# A minibinder for the anaerobic ribonucleoside-triphosphate reductase-activating protein

The target is the activating protein of anaerobic ribonucleoside-triphosphate reductase. Its binding site combines exposed strand edges, neighboring loops and a largely hydrophobic helical face.

Target sequence: MKLRIHQFIPFTRVEGPGNRACLQVQGCPIHCPGCAVPFTWSTKGGFDVEVDELFQQIIDGPDIEGITFLGGEPFEQAGALAELGGRLKAEGLSVMTFSGYVLENIQAADRDDWNALLGVTDLLIDGPFVRERRDLSRPWVGSANQRYHFLTERYAHLKDVLTNTPNRLEINIKPDGRVFANGMATVEDMEALFKDLIR

Starting binder, 83 residues: QGFFISFEFKFDNLKKMFKNVNPEFIDIKETFEKTGDYAKFFELLIKKVGLEAEISKENDTLRIILDKEQKEILKEALEKFKK

Structure prediction before any mutation:
Amino acid sequence: MKLRIHQFIPFTRVEGPGNRACLQVQGCPIHCPGCAVPFTWSTKGGFDVEVDELFQQIIDGPDIEGITFLGGEPFEQAGALAELGGRLKAEGLSVMTFSGYVLENIQAADRDDWNALLGVTDLLIDGPFVRERRDLSRPWVGSANQRYHFLTERYAHLKDVLTNTPNRLEINIKPDGRVFANGMATVEDMEALFKDLIR
Amino acid sequence: QGFFISFEFKFDNLKKMFKNVNPEFIDIKETFEKTGDYAKFFELLIKKVGLEAEISKENDTLRIILDKEQKEILKEALEKFKK
Repeated sequence: MKLRIHQFIPFTRVEGPGNRACLQVQGCPIHCPGCAVPFTWSTKGGFDVEVDELFQQIIDGPDIEGITFLGGEPFEQAGALAELGGRLKAEGLSVMTFSGYVLENIQAADRDDWNALLGVTDLLIDGPFVRERRDLSRPWVGSANQRYHFLTERYAHLKDVLTNTPNRLEINIKPDGRVFANGMATVEDMEALFKDLIR
Repeated sequence: QGFFISFEFKFDNLKKMFKNVNPEFIDIKETFEKTGDYAKFFELLIKKVGLEAEISKENDTLRIILDKEQKEILKEALEKFKK
């Protein structure tokens, strides 16, 4: 079973609670105005990877507490993500899922693959990015319409502390000058920060 | 403007940054000239300006975690480095 992905991040601290692996999927039909990652929209971008390979990389990788599914639109690859997430949960890892769709519409669709992905998800963040409602005061979300759904008890304790959890940017700099950045910033913010170091 | 990023890039030609270095940071410039180590450059810069960010190293990779205010402090440090 294959996933089309933009990027796999084996360890991060800024894409959900605790230490997480993060899987940025490729392909999104929603195309929210102002999306920070429009390069994940096309179903022809990114690359294919086997679910078995990702599972093994995660299990053999750094100590983490869970995985975050984001990127393009995770529900467009829900069957494969449900398989990966279900296997990771059997190993004791949590699952956090982002979606530009809203939970009520996901449930109303009553698709077996969408229900399967919901069924393995501990924390769902739903809702499209709405540029006119931009609000970076809450963790992991960019606009006021986006919601947190604690689908299991795993993260229910976070309900009362979310407003005290700042949005953050993680930057990894190698000695040879390669940089990987993820989290809450814009491309424009990164360009302004590093403008004299790039090119 | 979006709210999330994920991308890779490589620092390239530093001639502009090192053309007229603020004397306060000359030791950092000299260390980079000897080592070519960008992770070390940022580690020393962050320590020099007292930026209270979460930093760590794993396999010589420098990991920096920044909130909104700390991003601005790092930007200001880079601007102060050059005259």

The binder pairs one strand with the target's Val179 to Gly183 and another with its Leu169 to Ile173. All structures and binding outcomes here are computed predictions, not measurements.

Each step mutates the baseline, the best design so far. Mutated residues belong to the binder, and the partners they touch belong to the target.

## Phenylalanine 4 to leucine, isoleucine 64 to threonine

The binder's Phe4 packs against the target's Glu15 and Leu70, while Ile64 pairs its backbone with Ile171. The mutations are predicted to be neutral and are not kept. Both replacements preserve these contacts, probably because leucine remains hydrophobic and strand pairing uses main-chain atoms.

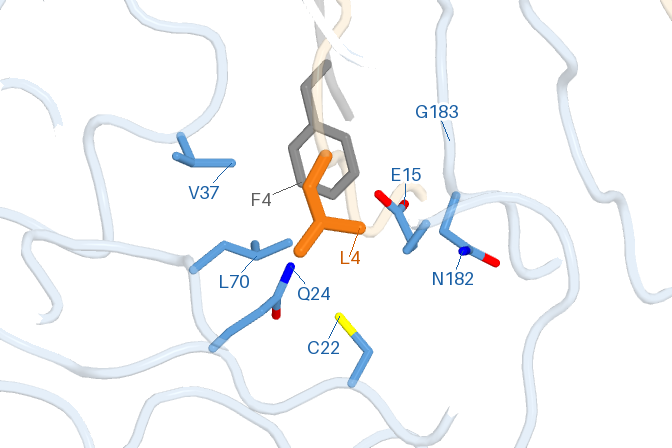
Phenylalanine 4 to leucine, with the old side chain gray, the new one orange, and target residues including Glu15 and Leu70 blue. These views use one predicted model apiece and draw its polar contacts as dashes; the discussion ignores those that don't recur across predictions.

## Aspartate 60 to glycine

Asp60, in a binder loop, rests against the target's Pro175. Predicted binding hardly changes, and the baseline stands. Glycine only grazes Ile173 and Pro175, so the aspartate contact seems dispensable.

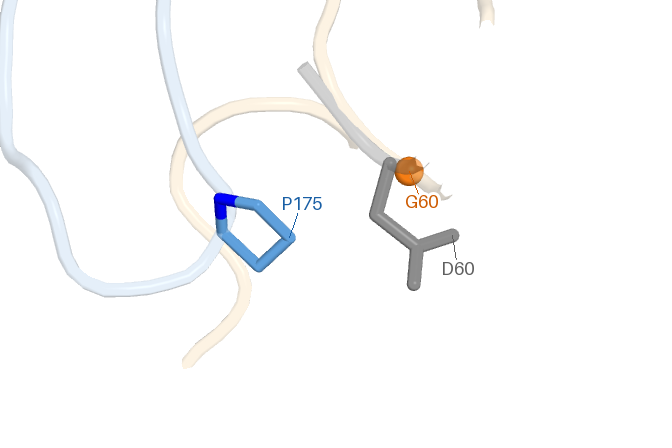
Aspartate 60 to glycine, beside target Pro175.

## Phenylalanine 4 to glycine, leucine 66 to serine, lysine 71 to alanine

Phe4 contacts Glu15 and Leu70, and Leu66 pairs with Leu169. Lys71 touches Leu169 and hydrogen-bonds to the Met184 backbone. This variant is a far poorer predicted binder and is dropped. The model cannot place it reliably. Stripping nonpolar surface from both strands may be responsible, though no mutation is isolated.

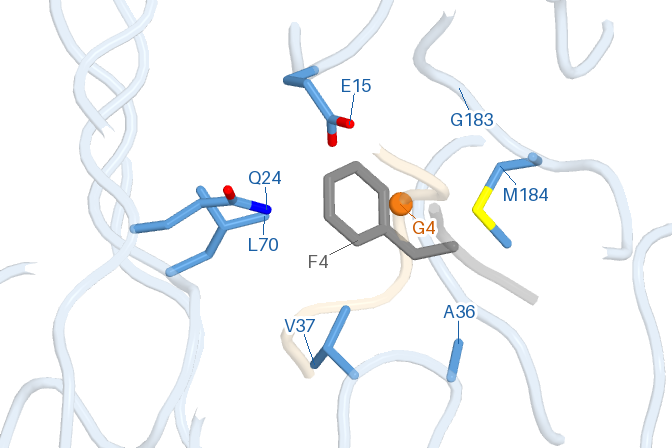
Phenylalanine 4 to glycine, near target Glu15, Gln24 and Leu70.

## Phenylalanine 42 to methionine

From a binder helix, Phe42 reaches the target's Ile173, Phe194 and Leu197. The model finds no appreciable difference, so phenylalanine stays. Methionine retains only Ile173, suggesting that the other contacts are not essential here.

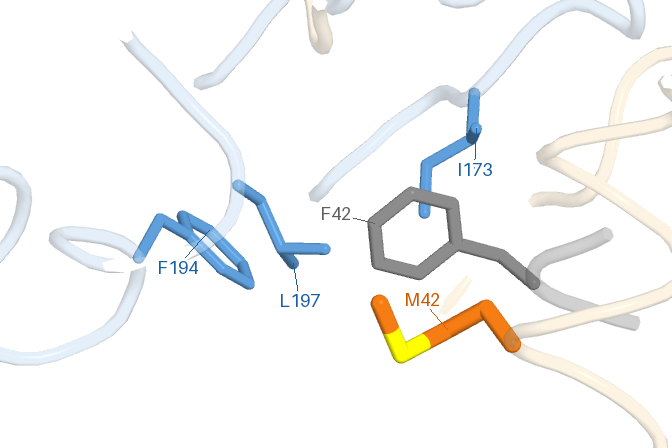
Phenylalanine 42 to methionine, with target Ile173, Phe194 and Leu197.

## Lysine 10 to serine, aspartate 12 to leucine, lysine 75 to phenylalanine

Lys10 lies against Gly177 and Arg178, Asp12 makes a backbone hydrogen bond with Leu197, and Lys75 contacts Leu193. Together the mutations are predicted to be deleterious and are discarded. Leu12 adds contacts with Ile198 and Arg199, and Phe75 keeps Leu193, but Ser10 only brushes the target. Losing the lysine's reach may outweigh the added packing.

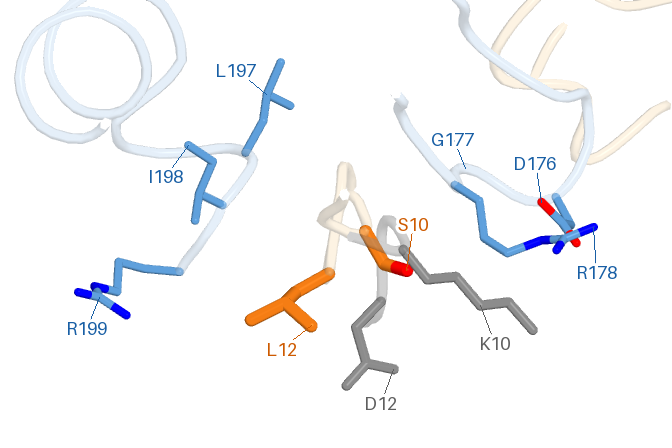
Lysine 10 to serine and aspartate 12 to leucine, near target Arg178, Leu197 and Ile198.

## Phenylalanine 7 to methionine

Phe7, on the binder's first strand, pairs with Ala181 and packs against Met190. The mutant is a better predicted binder and becomes the baseline. Methionine keeps both contacts, while the binder's Glu54 gains a salt bridge to the target's Arg168. A flexible chain may fit more easily, but the local contacts do not explain the gain.

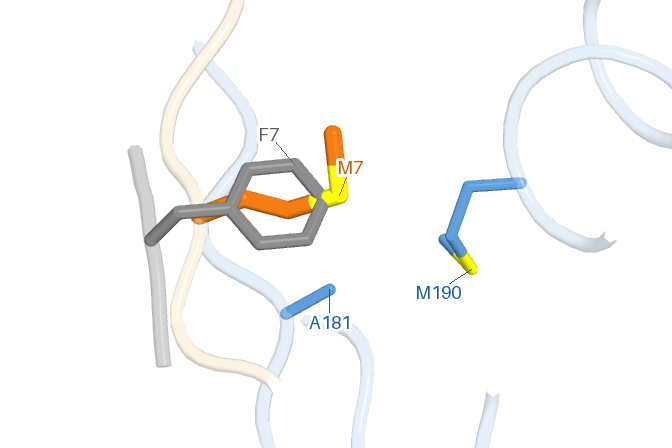
Phenylalanine 7 to methionine, beside target Ala181 and Met190.

## Tyrosine 38 to phenylalanine

Tyr38 covers the target's loop from Pro175 to Gly177, with a backbone hydrogen bond to Pro175. The predicted effect is neutral, and tyrosine remains. Phenylalanine keeps that bond and packs against Asp176 and Gly177, so the hydroxyl appears unnecessary.

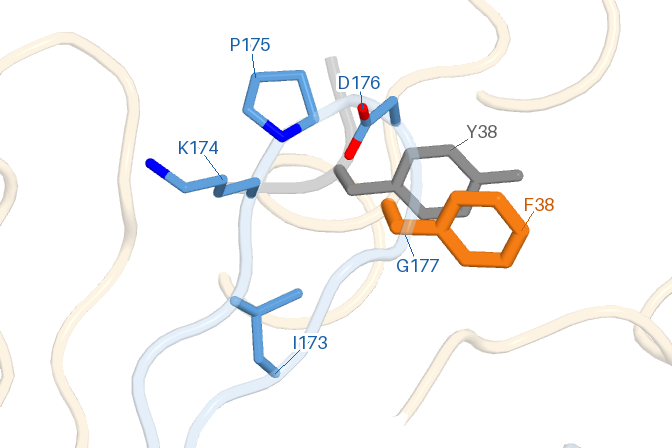
Tyrosine 38 to phenylalanine, against target Pro175, Asp176 and Gly177.

## Aspartate 67 to histidine, leucine 78 to phenylalanine

Asp67 skims the target's Pro166 to Arg168, whereas Leu78 nestles among Leu193, Phe194 and Leu197. The result is a predicted loss, and neither mutation is kept. His67 remains peripheral, and Phe78 retains only Leu197. The ring may fit this helical face less well than branched leucine.

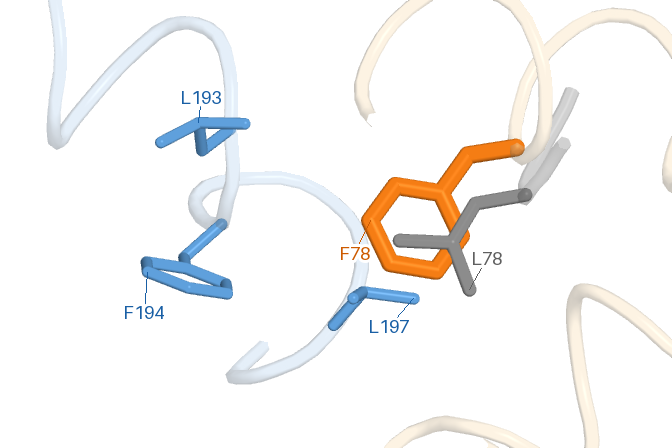
Leucine 78 to phenylalanine, with target Leu193, Phe194 and Leu197.

## Lysine 71 to alanine, leucine 78 to histidine

In this baseline Lys71 touches Leu169 and forms a salt bridge with Asp189, while Leu78 contacts Leu193, Phe194 and Leu197. By the model, the variant is less likely to bind, so it is set aside. Alanine loses the salt bridge. Histidine hydrogen-bonds to the Leu193 backbone but packs only against Leu197, again suggesting a poorly fitting ring. Either mutation could be responsible.

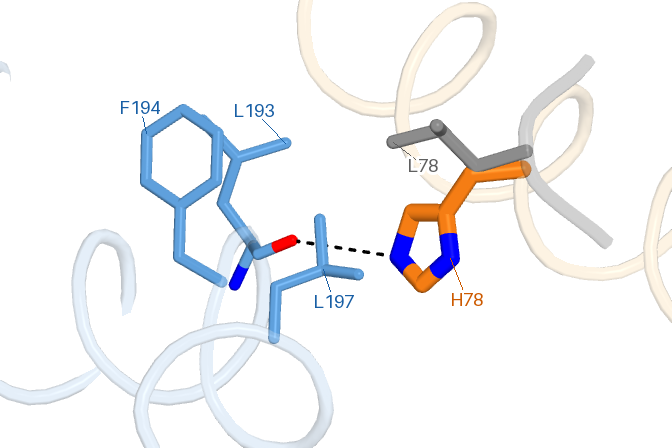
Leucine 78 to histidine, with target Leu193, Phe194 and Leu197.

## Phenylalanine 11 to lysine, tyrosine 38 to phenylalanine, arginine 63 to isoleucine

The binder's Phe11 sits among Ile173, Gly177, Val179, Phe194 and Leu197, and Tyr38 covers the Pro175 loop. Arg63 forms a salt bridge with Glu170 and a hydrogen bond with Asn172. The combination is a poorer predicted binder and is dropped. The pose shifts, Lys11 finds no stable partner, and Ile63 merely packs against Glu170. Since Phe38 alone is neutral, the lost hydrophobic anchor or polar pairing is the likelier cause.

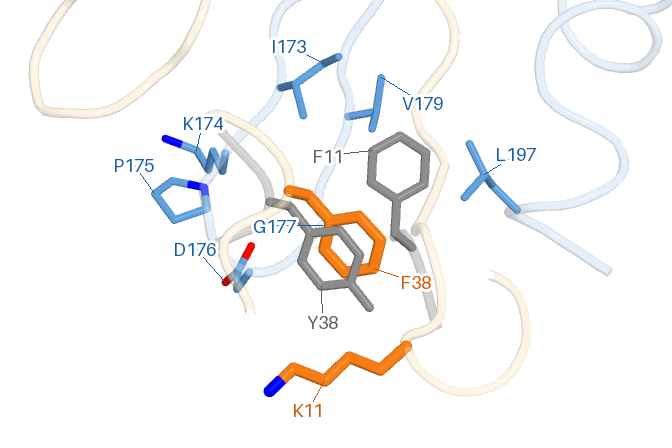
Tyrosine 38 to phenylalanine and phenylalanine 11 to lysine, near target Ile173, Pro175 and Val179.

## Lysine 16 to glutamate, methionine 17 to lysine, tyrosine 38 to phenylalanine

Lys16 grazes Asp196, Met17 contacts Asp196 and Leu197, and Tyr38 lies on the Pro175 loop. Predicted binding stays about level, leaving the baseline in place. Glu16 has no lasting contact, and Phe38 still covers the loop. Lys17 hydrogen-bonds to the Asp196 backbone, perhaps offsetting its lost contact with Leu197.

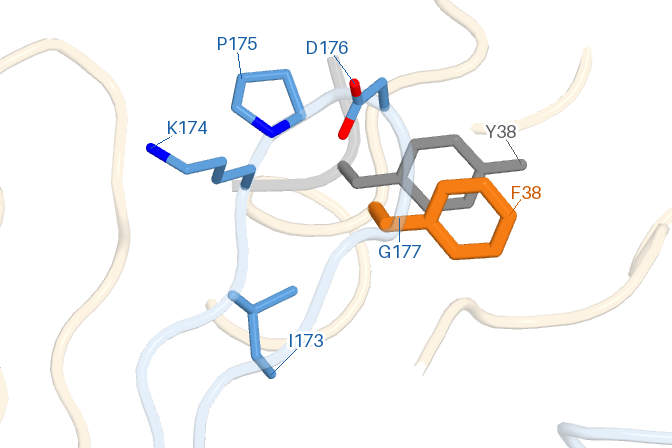
Tyrosine 38 to phenylalanine, beside target Ile173 through Gly177.

## Phenylalanine 3 to isoleucine, glutamate 8 to aspartate, lysine 68 to glutamine

Phe3 rests on the target's Phe129, Arg134 and Leu136. Glu8 lightly touches Gln7, Val179 and Phe180, and Lys68 has no consistent partner. The set is predicted to be beneficial, and all three mutations join the baseline. Ile3 contacts Leu136, Gly142 and Met184, Asp8 packs against Phe180, and Gln68 skims Asn167 and Asp189. Shorter side chains may seat the first strand better, although their contributions cannot be separated.

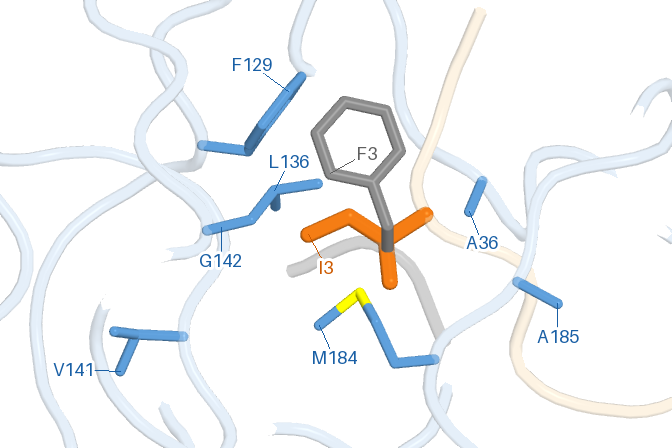
Phenylalanine 3 to isoleucine, among target Phe129, Leu136, Gly142 and Met184.

## Glycine 2 to serine, serine 6 to glutamate

Gly2 makes only glancing contacts, including Ala185 and Thr186, while Ser6 hydrogen-bonds to Gln7 and Gln24. The pair yields a predicted gain and is carried forward. Ser2 hydrogen-bonds to Glu15, and Glu6 packs against Phe180.

The pose also shifts, with the binder's first strand sliding by two residues. Its Ile3 replaces Ile5 opposite the target's Gly183, Met7 pairs with Val179, and Phe9 enters the hydrophobic patch that held the binder's Phe11. This new register may underlie the gain.

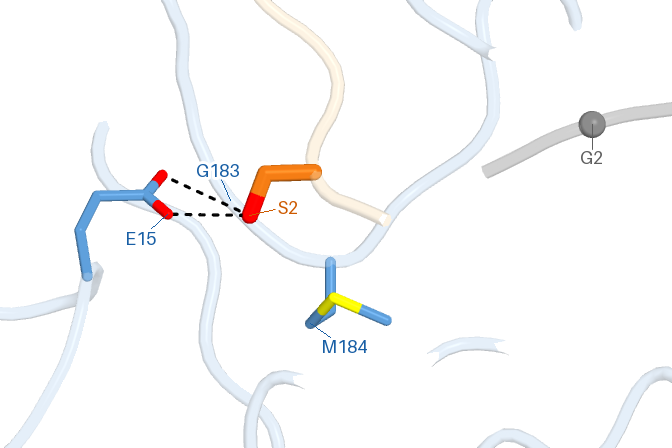
Glycine 2 to serine near target Glu15 and Gly183, with the old binder superimposed on the new pose.

## Glutamate 54 to aspartate

Glu54 forms salt bridges with the target's Arg13 and Arg168. Shortening it is predicted to be neutral, and glutamate stays. Aspartate reaches only Arg13, so one bridge apparently suffices.

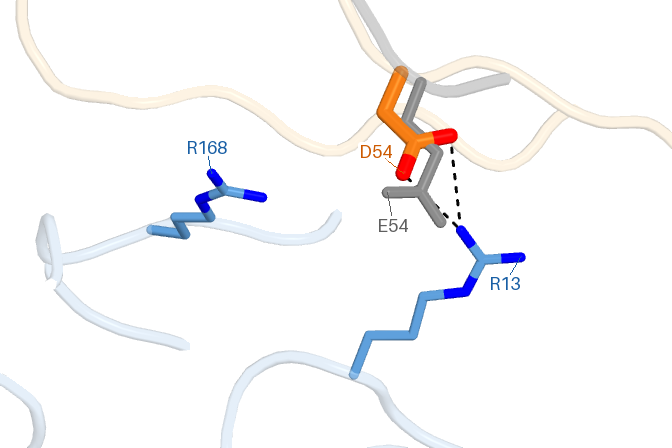
Glutamate 54 to aspartate, with target Arg13 and Arg168.

## Methionine 7 to glutamine, phenylalanine 42 to leucine

Met7 now packs among Val179, Met190, Phe194 and Ile198, while Phe42 contacts Ile173, Phe194 and Leu197. A large predicted loss follows, and the baseline holds. Gln7 keeps its backbone pairing but packs only against Ile198, and Leu42 retains only Ile173. Methionine 42 shed the same contacts without penalty in the earlier pose, so suspicion falls mainly on the polar amide in a hydrophobic pocket.

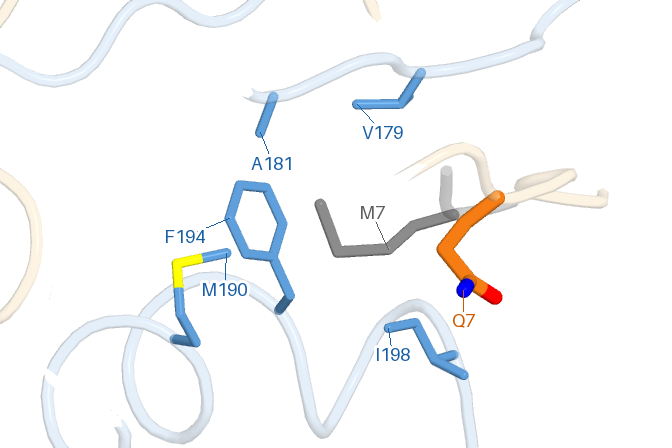
Methionine 7 to glutamine, among target Val179, Met190, Phe194 and Ile198.

## Alanine 39 to tryptophan, aspartate 60 to isoleucine

Ala39 and Asp60 both touch the target's Pro175. By the model, this variant is much less likely to bind, and it is discarded. Trp39 contacts Ile173, Lys174 and Pro175 and adds hydrogen bonds to the target backbone, while Ile60 only grazes Pro175. These contacts do not explain the loss, though the bulky indole may crowd the loop.

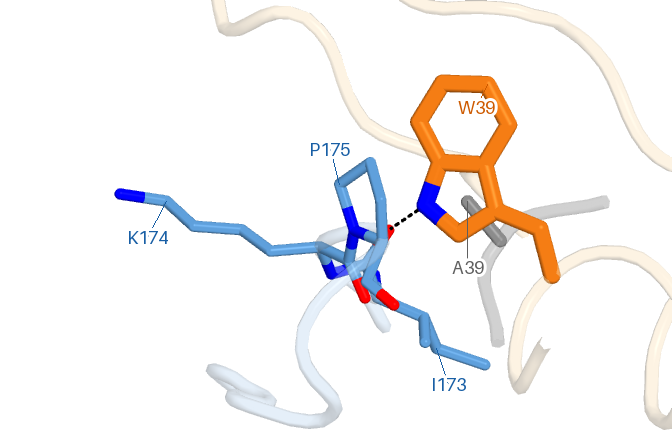
Alanine 39 to tryptophan, beside target Ile173, Lys174 and Pro175.

## Tyrosine 38 to phenylalanine, threonine 61 to isoleucine

Tyr38 covers the Pro175 loop, and Thr61 contacts Asn172. The model shows neither gain nor loss, so neither mutation is kept. Phe38 preserves the loop contacts, and Ile61 adds Lys174, a polar neighbor that probably offers little to a hydrophobic side chain.

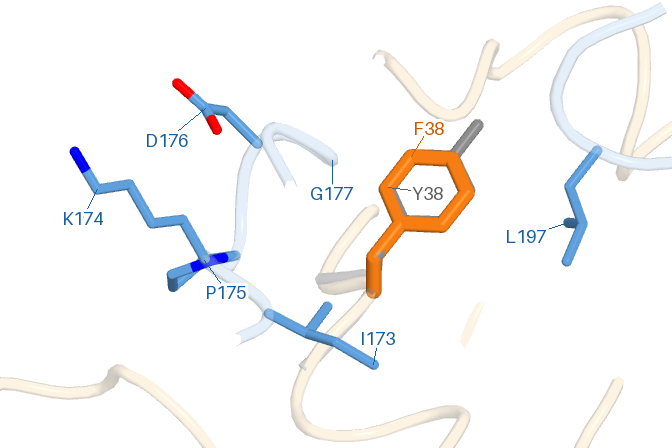
Tyrosine 38 to phenylalanine, near target Pro175, Gly177 and Leu197.

## The resulting design

The best design carries Ser2, Ile3, Glu6, Met7, Asp8 and Gln68. It is a far better predicted binder than the starting sequence, and its interface is modelled with confidence.

Final sequence: QSIFIEMDFKFDNLKKMFKNVNPEFIDIKETFEKTGDYAKFFELLIKKVGLEAEISKENDTLRIILDQEQKEILKEALEKFKK

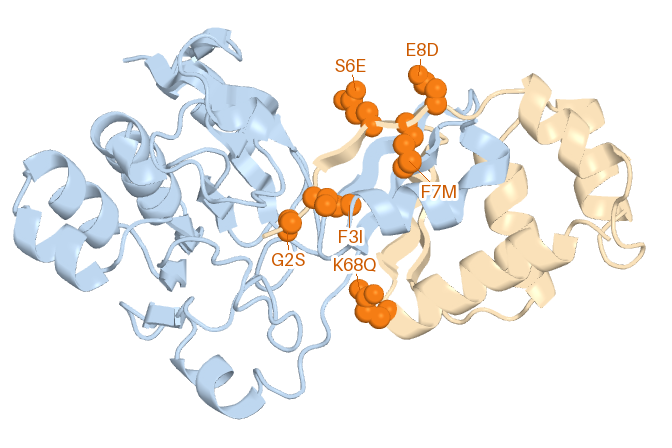
The final complex, with the target pale blue, the binder pale orange, and side chains that differ from the start as orange spheres.

## What the target asks of a binder

The predictions favor backbone pairing along both target strands, through binder positions 3, 5, 7 and 9 on one side and 62, 64 and 66 on the other. Hydrophobic side chains accompany this pairing: Phe4 against the target's Leu70 and Phe180, and Met7, Phe9 and Leu78 around its Phe194. Binder position 38 accepts either tyrosine or phenylalanine against the Pro175 loop.

Charge pairs complete the modelled interface, with the binder's acidic residue 54 facing the target's Arg13, Arg63 facing Glu170, and Lys71 facing Asp189.

The predictions discourage polar residues in the hydrophobic patch, rings at position 78, bulk at 39, and trimming strand side chains to glycine or serine. These cautions are inferences, since each comes from mutations tested in combination.